Side-chain swaps in a nanobody directed at a DUF1284 protein

The target was a DUF1284 domain-containing protein from a Nitrospirota bacterium.

Target sequence: MIKLRGHHLVCLHFFSGESFSEEFISNLRDIKKRANEGETINTGYQADDICKMCVYLKNKKCLYSENADIEIMNMDKTAMALLELKQNTNLKWQKISARLPSMFKDWYIKYCVECDWLNICRKNKEFLKLIAAF

Starting nanobody, numbered sequentially along the chain: QVQLVESGGGSVQAGGSLRLSCAASGVSDNLLALGWFRQAPGKQREFVAAIKMNGGKIYYADSVKGRFTITRDNAKNTMYLQMDSLKPEDTAVYYCNAEVAVFFMFSENYWGQGTQVTVSS

Predicted structure:
């Protein structure tokens, strides 16, 4: 079972980052492979299987920036609300992917427009397909 | 592999100017930011200036605002730091920094070898 927090249910679809940290990238690729192969996803609001390999994780909180843990928690709550999911829900990755088109415009306006990662996500084919449907 | 090479360091008298350069190679399309940090003897490395790739927004530490200017030449993958009105307190090793995306909200920082800047009274 793969544990994913709310905003990872959305943003993991558009992952195309590069890293020389083999451990983090290997974990991320393994999670994507298992999800695509039909392993059950368990939803939540806390540090998940991706966060476990992050150098910014301290005492189950994200320390990427001064307010990162609060901001990420709010993103998780918004993602879960827009996807119509409760925490501790078991479902397949493909069901999450199928819900993206109906929620992505609201998500894009709230988070992607001002996101530092936007130019990277715009290179992803699924991201482009979603925003083209606006 | 990301490689960053600084140049342009040296010694100047207080009130003088220096221009640092950082040549970046192996940088992918996943670059989030380029910047400068510095470390004086016995002190922690501190932020100086940065350019964010999305939107080109520029940030300065309060201690250098109005005296330092960061610029980038996209065609040459080179970043510059113009340092004017230099003070003895600016004496440090200056490091070029690249922030490269790994995944949303996760990045890695890459560092050059550093270039010495010395400002005499």
């Amino acid at each position: 079972m793969i544990k994913l927090r709310g905003h990872h249910l959305v943003c993991l679809h558009f992952f195309s980052g590069e890293s020389f940290s083999e451990e983090f990238i290997s974990n991320l690729r393994d999670i994507k492979k298992r999800a695509n192969e039909g392993e059950t996803i368990n939803t939540g609001y806390q540090a998940d299987d991706i966060c476990k390999m992050c150098v910014y994780l301290k005492n189950k909180k994200c320390l990427y920036s001064e307010n990162a843990d609060i901001e990420i928690m709010n993103m998780d709550k918004t993602a879960m609300a827009l996807l119509e999911l409760k925490q501790n829900t078991n479902l397949k990755w493909q069901k999450i992917s199928a819900r993206l088109p109906s929620m992505f415009k609201d998500w894009y306006i709230k988070y992607c427009v001002e996101c530092d990662w936007l130019n990277i996500c715009r290179k992803n084919k699924e991201f482009l397909k979603l925003i083209a449907a606006f | 592999q990301v490689q960053l090479v600084e140049s342009g360091g040296g010694s100047v008298q207080a009130g003088g100017s220096l221009r640092l350069s950082c040549a970046a190679s192996g940088v992918s399309d996943n670059l989030l930011a380029l910047g400068w940090f510095r470390q004086a003897p016995g002190k922690q490395r501190e932020f100086v200036a940065a350019i964010k790739m999305n939107g080109g927004k520029i940030y300065y530490a309060d201690s250098v605002k109005g005296r330092f200017t960061i610029t980038r030449d996209n065609a040459k993958n080179t970043m510059y730091l113009q340092m004017d009105s230099l003070k003895p307190e600016d004496t440090a090793v200056y490091y070029c920094n690249a922030e490269v995306a790994v995944f949303f909200m996760f990045s890695e920082n890459y560092w050059g070898q550093g270039t010495q800047v010395t400002v005499s009274s």

All structures and outcomes below were computed by a structure prediction model, and none has been tested experimentally.

(1) F104I/F106H/S107A, in the binder's CDR3, was predicted to be favorable for binding relative to the starting design. I104 kept the phenylalanine's packing against target H7, C11 and W117 but gave up M75 and C115. H106 offered a more polar ring to the same target residues, F24 and C54, while A107 grazed Y56 and Y64. Elsewhere, binder K52 gained packing on target D116, and binder E108 a hydrogen bond to target S21. These additions may have helped, though no single swap could be credited. This candidate became the parent, the design on which further swaps were made.

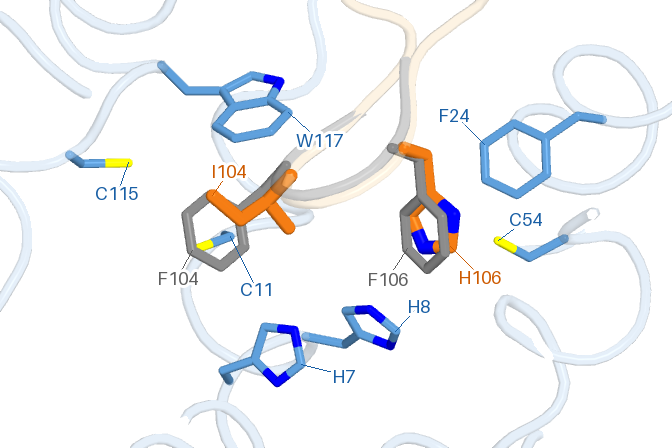
F104I and F106H near target H7, C11, F24, C54 and W117, with old side chains gray, new ones orange and target residues blue. Here and below, any dashes link polar atoms that lie close in one sampled model; a bond that most other predictions lack is treated as absent in the text.

(2) N30K/F103Y/H106V, compared with the parent, gave much weaker predicted binding and could not be placed reliably on the target. In the parent, binder F103 sat in a largely hydrophobic pocket formed by target H8, C11, L12, F15, F24, L28 and I50, where a tyrosine hydroxyl might be costly to bury. The other swaps removed the CDR1 asparagine that hydrogen-bonded to the target's E18 backbone and the ring lying against its F24 and C54.

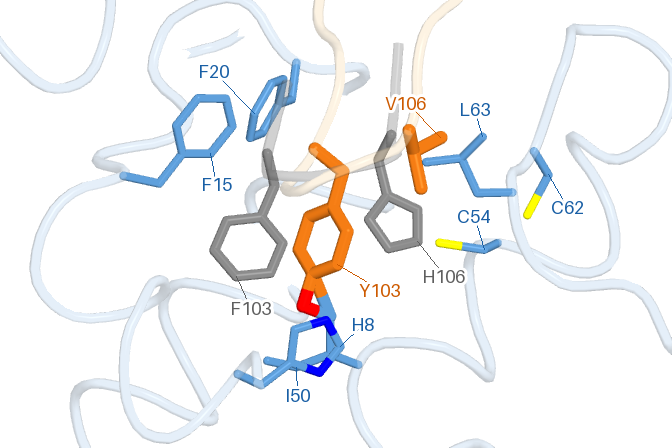
F103Y and H106V with target H8, F15, I50 and C54.

(3) N30R/V102K probably impaired binding severely, as modelled, and yielded no dependable pose. Binder V102 had rested against target S19, F24 and I25, a mostly nonpolar patch that would offer little compensation for a lysine's charge. The bond from binder N30 to the target's E18 backbone was also put at risk.

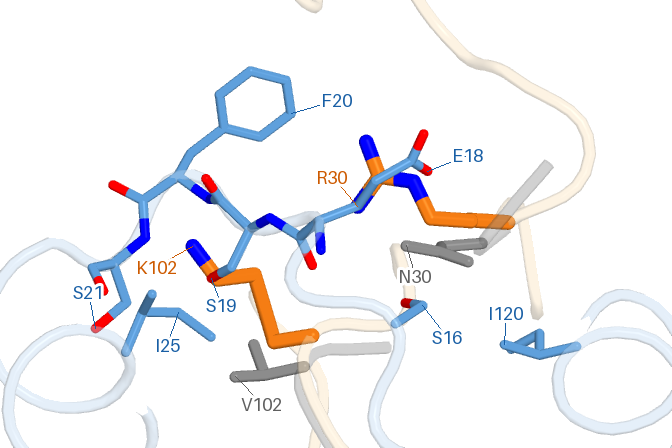
V102K and N30R laid onto the parent's pose, near target E18, S19 and I25.

(4) Per the model, N54Y/E99V probably impaired recognition of the target, leaving the binder's position uncertain. Both swaps replaced hydrogen-bonding residues. N54, in CDR2, had bonded to the backbone of target C115 and packed against D116, while binder E99 had bonded to target Y64. A bulky tyrosine may have been unable to reproduce the short amide's approach to that backbone.

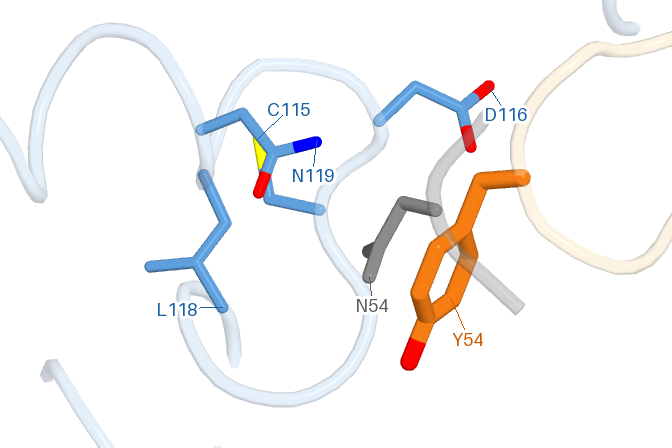
N54Y beside target C115, D116 and L118.

(5) S28T/F103N was predicted to be unfavorable for binding, with no reliable placement. Binder S28 had made no consistent contact with the target, so F103N seemed the likelier cause. A small, polar asparagine would leave much of the hydrophobic pocket empty and bury an amide among nonpolar groups.

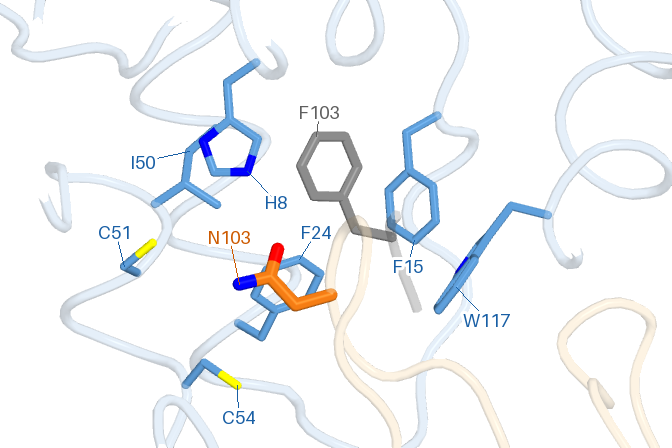
F103N with target H8, F15, F24 and I50.

(6) N30L/V102I/F103W was computed to bind more weakly than the parent, and its pose was unresolved. The binder's side chains at 102 and 103 stayed hydrophobic but grew, which suggested that shape mattered as well as polarity around target F24. Leucine at binder position 30 also had no polar group to offer the target's E18 backbone.

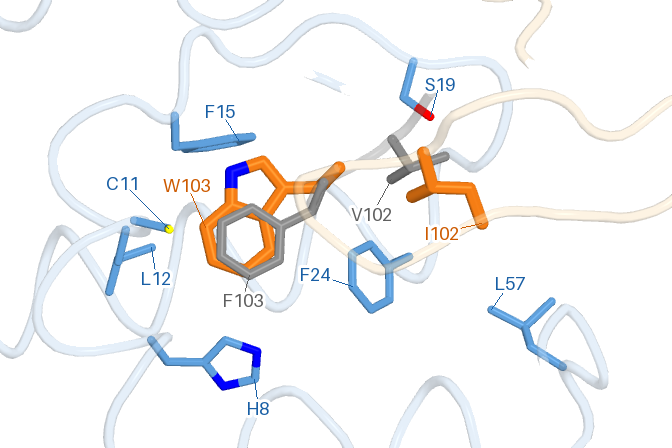
F103W and V102I near target C11, L12, F15 and F24.

(7) A101M/V102S/M105W/A107Y probably did great harm to binding in the model, which found no convincing pose. Binder A101 and M105 had both packed against target W117, with M105 also reaching I72. Enlarging both may have crowded the tryptophan, while serine reduced the nonpolar surface at binder position 102 and tyrosine added bulk at 107.

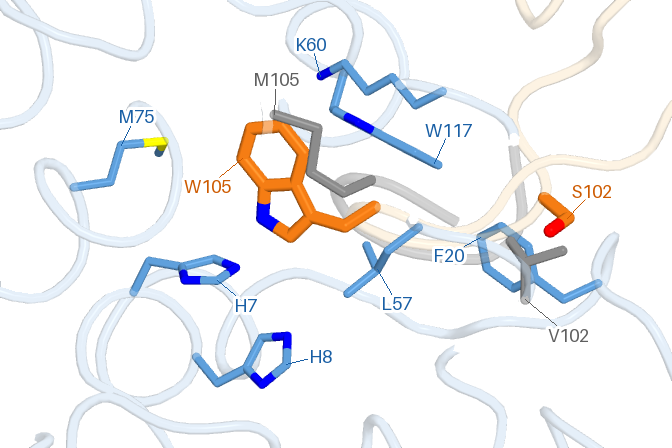
M105W and V102S with target H7, F20, M75 and W117.

(8) According to the model, L32P/A107Q/E108D probably impaired recognition sharply, and no trustworthy complex emerged. Binder L32, in CDR1, had packed against target W117, and proline could both remove that packing and distort the loop. Binder E108 had lain against target F20 and S21 and hydrogen-bonded to the serine, which the shorter aspartate might not reach.

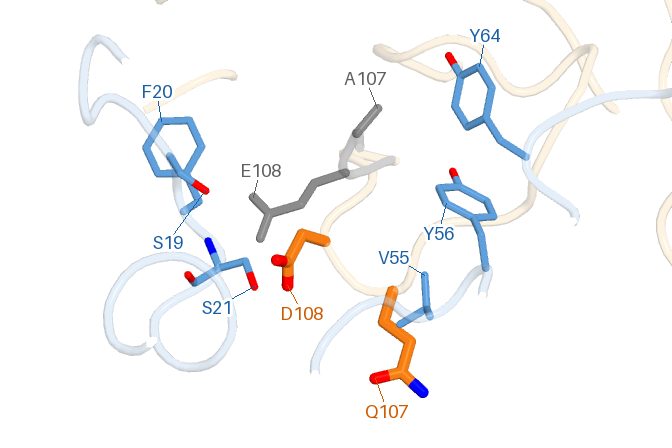
E108D and A107Q laid onto the parent's pose, near target F20, S21, Y56 and Y64.

(9) A101F/I104S was computed to be highly unfavorable for binding and left the pose undetermined. It put a large ring where the binder's alanine had met target W117, and a small hydroxyl side chain where its isoleucine had covered target H7, C11 and W117. Crowding at the first site and lost hydrophobic packing at the second were both plausible.

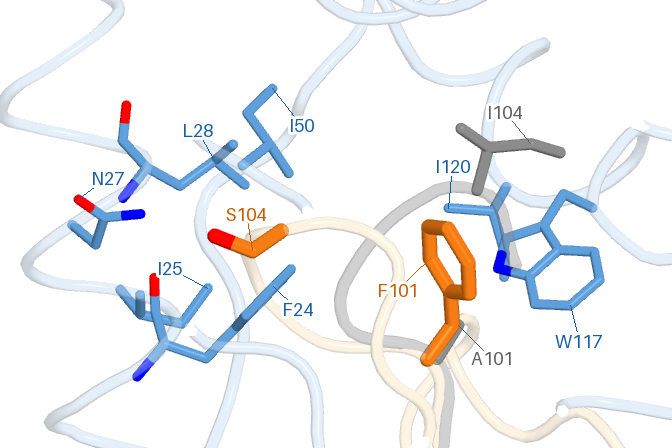
I104S and A101F laid onto the parent's pose, with target F24, W117 and I120.

(10) D29E/L32Y/A107V/E108R, set against the parent, was far weaker in predicted binding and lacked a credible pose. Binder D29 had formed a salt bridge and a backbone hydrogen bond with target K123. Glutamate kept the charge but lengthened its reach. The binder also gained bulk beside target W117 and Y56, and its acidic partner for target S21 became basic, so the cause remained ambiguous.

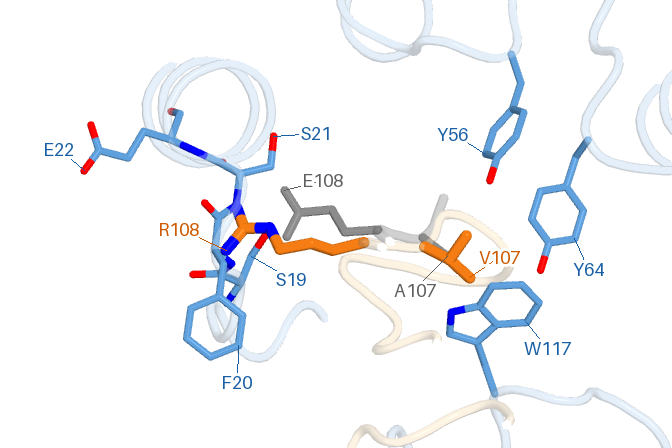
E108R and A107V laid onto the parent's pose, near target S21, E22 and Y56.

(11) L32Y/E99L/I104L probably reduced binding greatly, by the model's estimate, with no settled placement. Leucine at binder position 99 could not hydrogen-bond to target Y64, and at 104 it shifted the branch point of a side chain packed against target H7, C11 and W117. L32Y had now appeared in two poor candidates, hinting that a tyrosine fitted badly beside target W117.

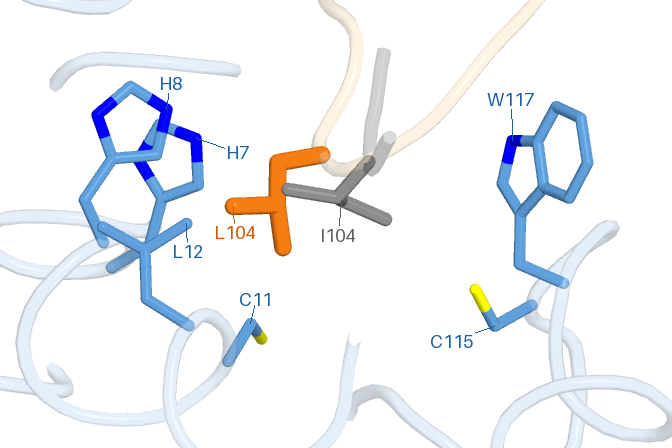
I104L among target H7, C11, C115 and W117.

(12) In the model, I104W/A107F probably caused a large loss of recognition, and the binder's location was unclear. Binder position 104 had accepted phenylalanine and isoleucine, but an indole may have exceeded the space between target H7, C11 and W117. Binder A107 had only brushed target Y56 and Y64, yet such light contact did not guarantee room for a ring.

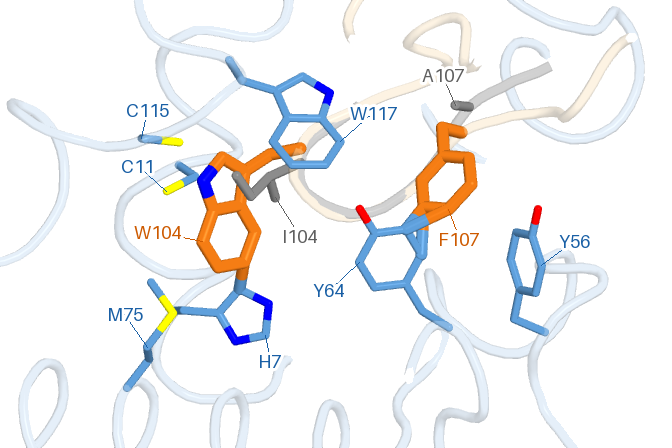
I104W and A107F near target H7, Y56, Y64 and W117.

(13) N30P/L32V/V102L was predicted to be strongly unfavorable for binding and gave no reliable complex. Proline constrained CDR1 where the binder had bonded to the target's E18 backbone, and valine shortened the side chain facing target W117. Leucine, like isoleucine before it, may have been too large for valine's place beside target F24 and I25.

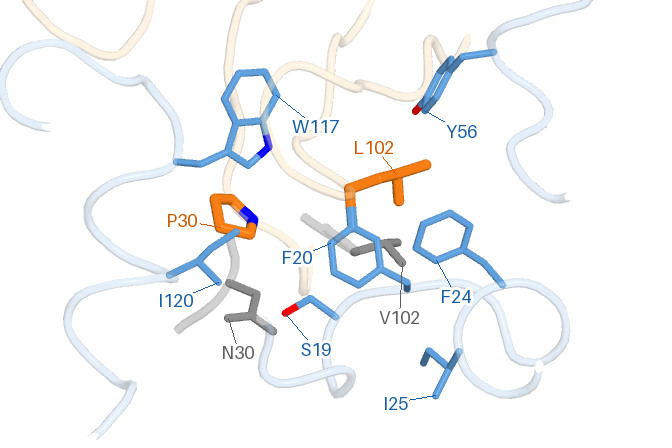
V102L and N30P with target S19, F24, I25 and I120.

(14) L32R/N54L/F103N/H106Y was modelled as a much weaker binder than the parent, without a well-defined pose. It introduced a charge beside target W117, removed the amide bonded to the target's C115 backbone, took the phenyl ring out of the hydrophobic pocket and enlarged the ring facing target F24 and C54. Any of these could have contributed. Like all the candidates since the first, it was set aside.

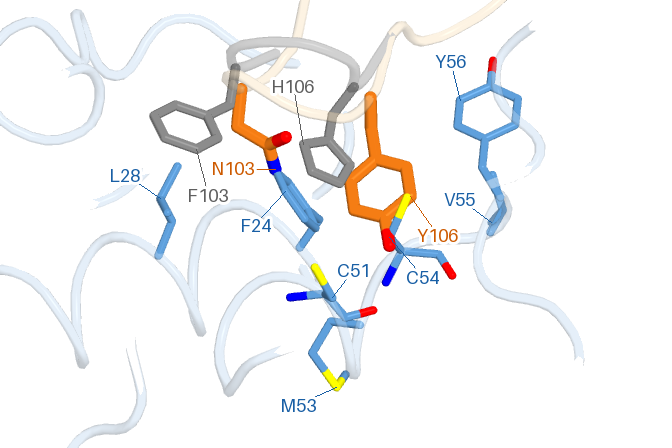
F103N and H106Y laid onto the parent's pose, near target F24, L28 and C54.

(15) E99L/V100I/A101G/I104F probably improved binding, as computed, and became the new parent. The restored binder F104 regained target M75 and C115 and kept H7 and W117, though not C11. Binder G101 only skimmed target W117 and I120, L99 gave up the hydrogen bond to target Y64, and I100, like the valine, made no lasting contact. Binder N54 gained a bond to the target's V113 backbone and packing on L118. Binder V102 exchanged target F24 for F20, H106 lost target C54, and E108 lost its bond to the target's S21 backbone. The smaller residue at 101 may have let the loop settle differently around the ring at 104. The result also showed that E99L, present in candidate 11, was tolerable in this combination.

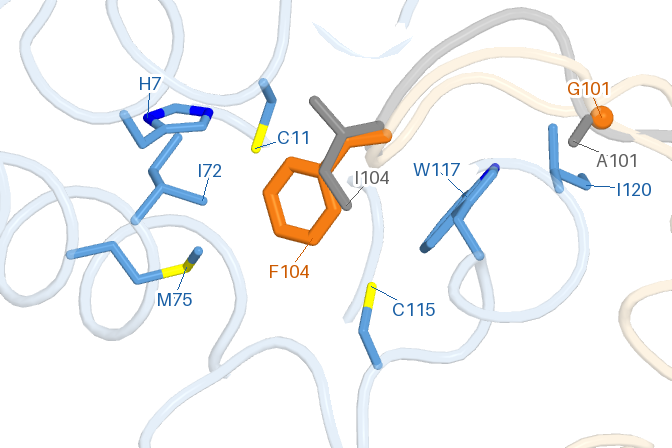
I104F and A101G with target H7, M75, C115, W117 and I120.

(16) Per the model, E108S/Y110F probably enhanced recognition of the target, and it was carried forward as the parent. In the previous parent, binder E108 had lain close to target E22, pairing two negative charges. The neutral serine touched E22 only lightly, so relief of repulsion was a reasonable inference, although the swap was not tried alone. Neither aromatic residue at binder position 110 made consistent contact. The gain came despite the loss of a backbone hydrogen bond from binder H106 to target W117.

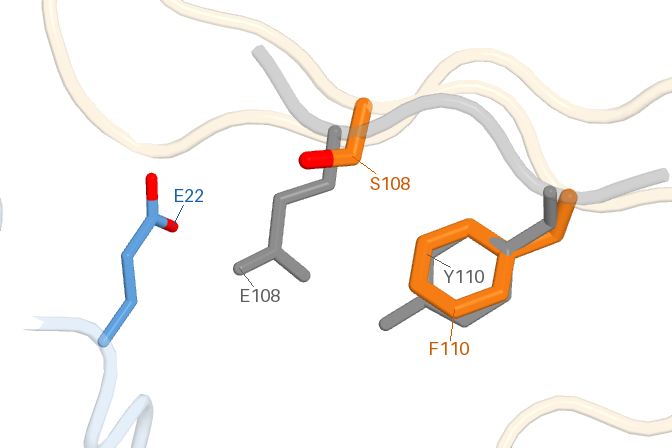
E108S and Y110F, with target E22.

(17) D29R/N30F/L32A/L99P was predicted to be very unfavorable for binding, and no pose could be trusted. Binder D29 had made a backbone hydrogen bond to target K123, and arginine brought a like charge toward that lysine. Alanine removed most of the binder side chain packed against target W117 and I120. Binder N30 and L99 had made only glancing contacts, but a ring and a proline there might have disturbed the loops.

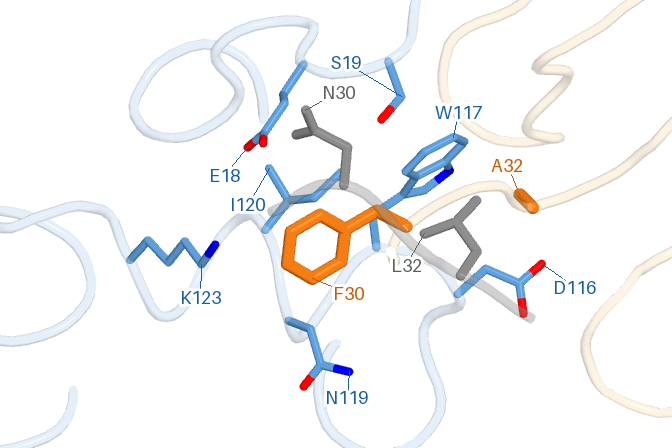
N30F and L32A near target W117, I120 and K123.

(18) D29T/G101Y, relative to the parent, showed far weaker predicted binding and no dependable placement. Threonine removed the binder's negative charge near target K123, although a backbone bond could in principle have survived. Tyrosine introduced a large ring where glycine had skimmed target W117 and I120. As with methionine and phenylalanine at binder position 101, crowding was a plausible explanation. The parent was retained.

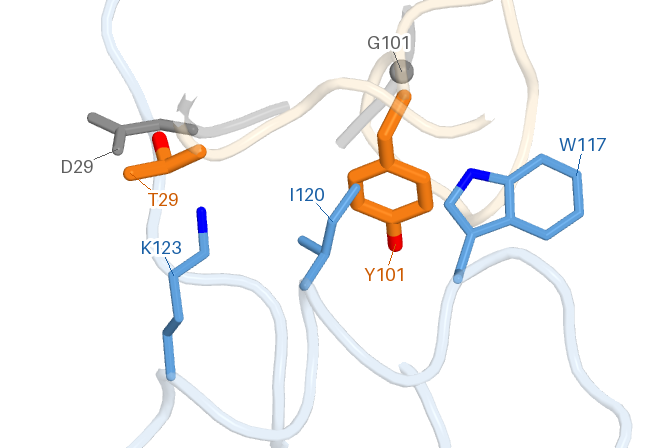
G101Y and D29T laid onto the parent's pose, beside target W117, I120 and K123.

The best design overall was candidate 16, which differed from the start by E99L/V100I/A101G/F106H/S107A/E108S/Y110F. It was predicted to bind far better than the starting nanobody, although its modelled interface was only moderately confident.

Final sequence: QVQLVESGGGSVQAGGSLRLSCAASGVSDNLLALGWFRQAPGKQREFVAAIKMNGGKIYYADSVKGRFTITRDNAKNTMYLQMDSLKPEDTAVYYCNALIGVFFMHASNFWGQGTQVTVSS

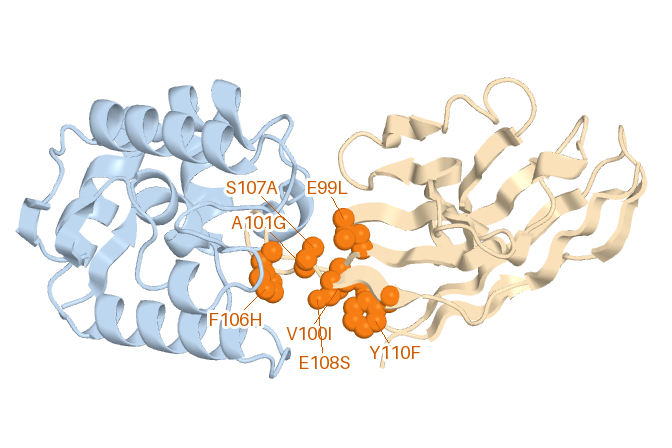
The final complex, with the target pale blue, the binder pale orange and side chains that differ from the start as orange spheres.

The predictions favored a hydrophobic CDR3 tip of closely matched shape. Binder F103 filled the pocket lined by target H8, C11, L12, F15, F24, L28 and I50, and its backbone hydrogen-bonded to target W117. That tryptophan was also covered by binder L32, F104 and M105. Phenylalanine or isoleucine served at 104, and a compact valine at 102 packed against target E18 and I25. Polar contacts surrounded this core: binder K52 formed a salt bridge with target D116, N54 bonded to the target's V113 and C115 backbone, and the D29 backbone bonded to target K123. Binder H106 hydrogen-bonded to target E22 and packed on F24 and Y56, while the A107 backbone bonded to target Y56.

Because swaps always came in groups, preferences at single positions remained inferences. On that basis, the predictions favored glycine or alanine at binder position 101, a small residue at 107 and a small neutral one at 108, near target E22. They argued against replacing binder D29, N30, L32, N54, V102 or F103, even conservatively, and against adding bulk or charge around target W117.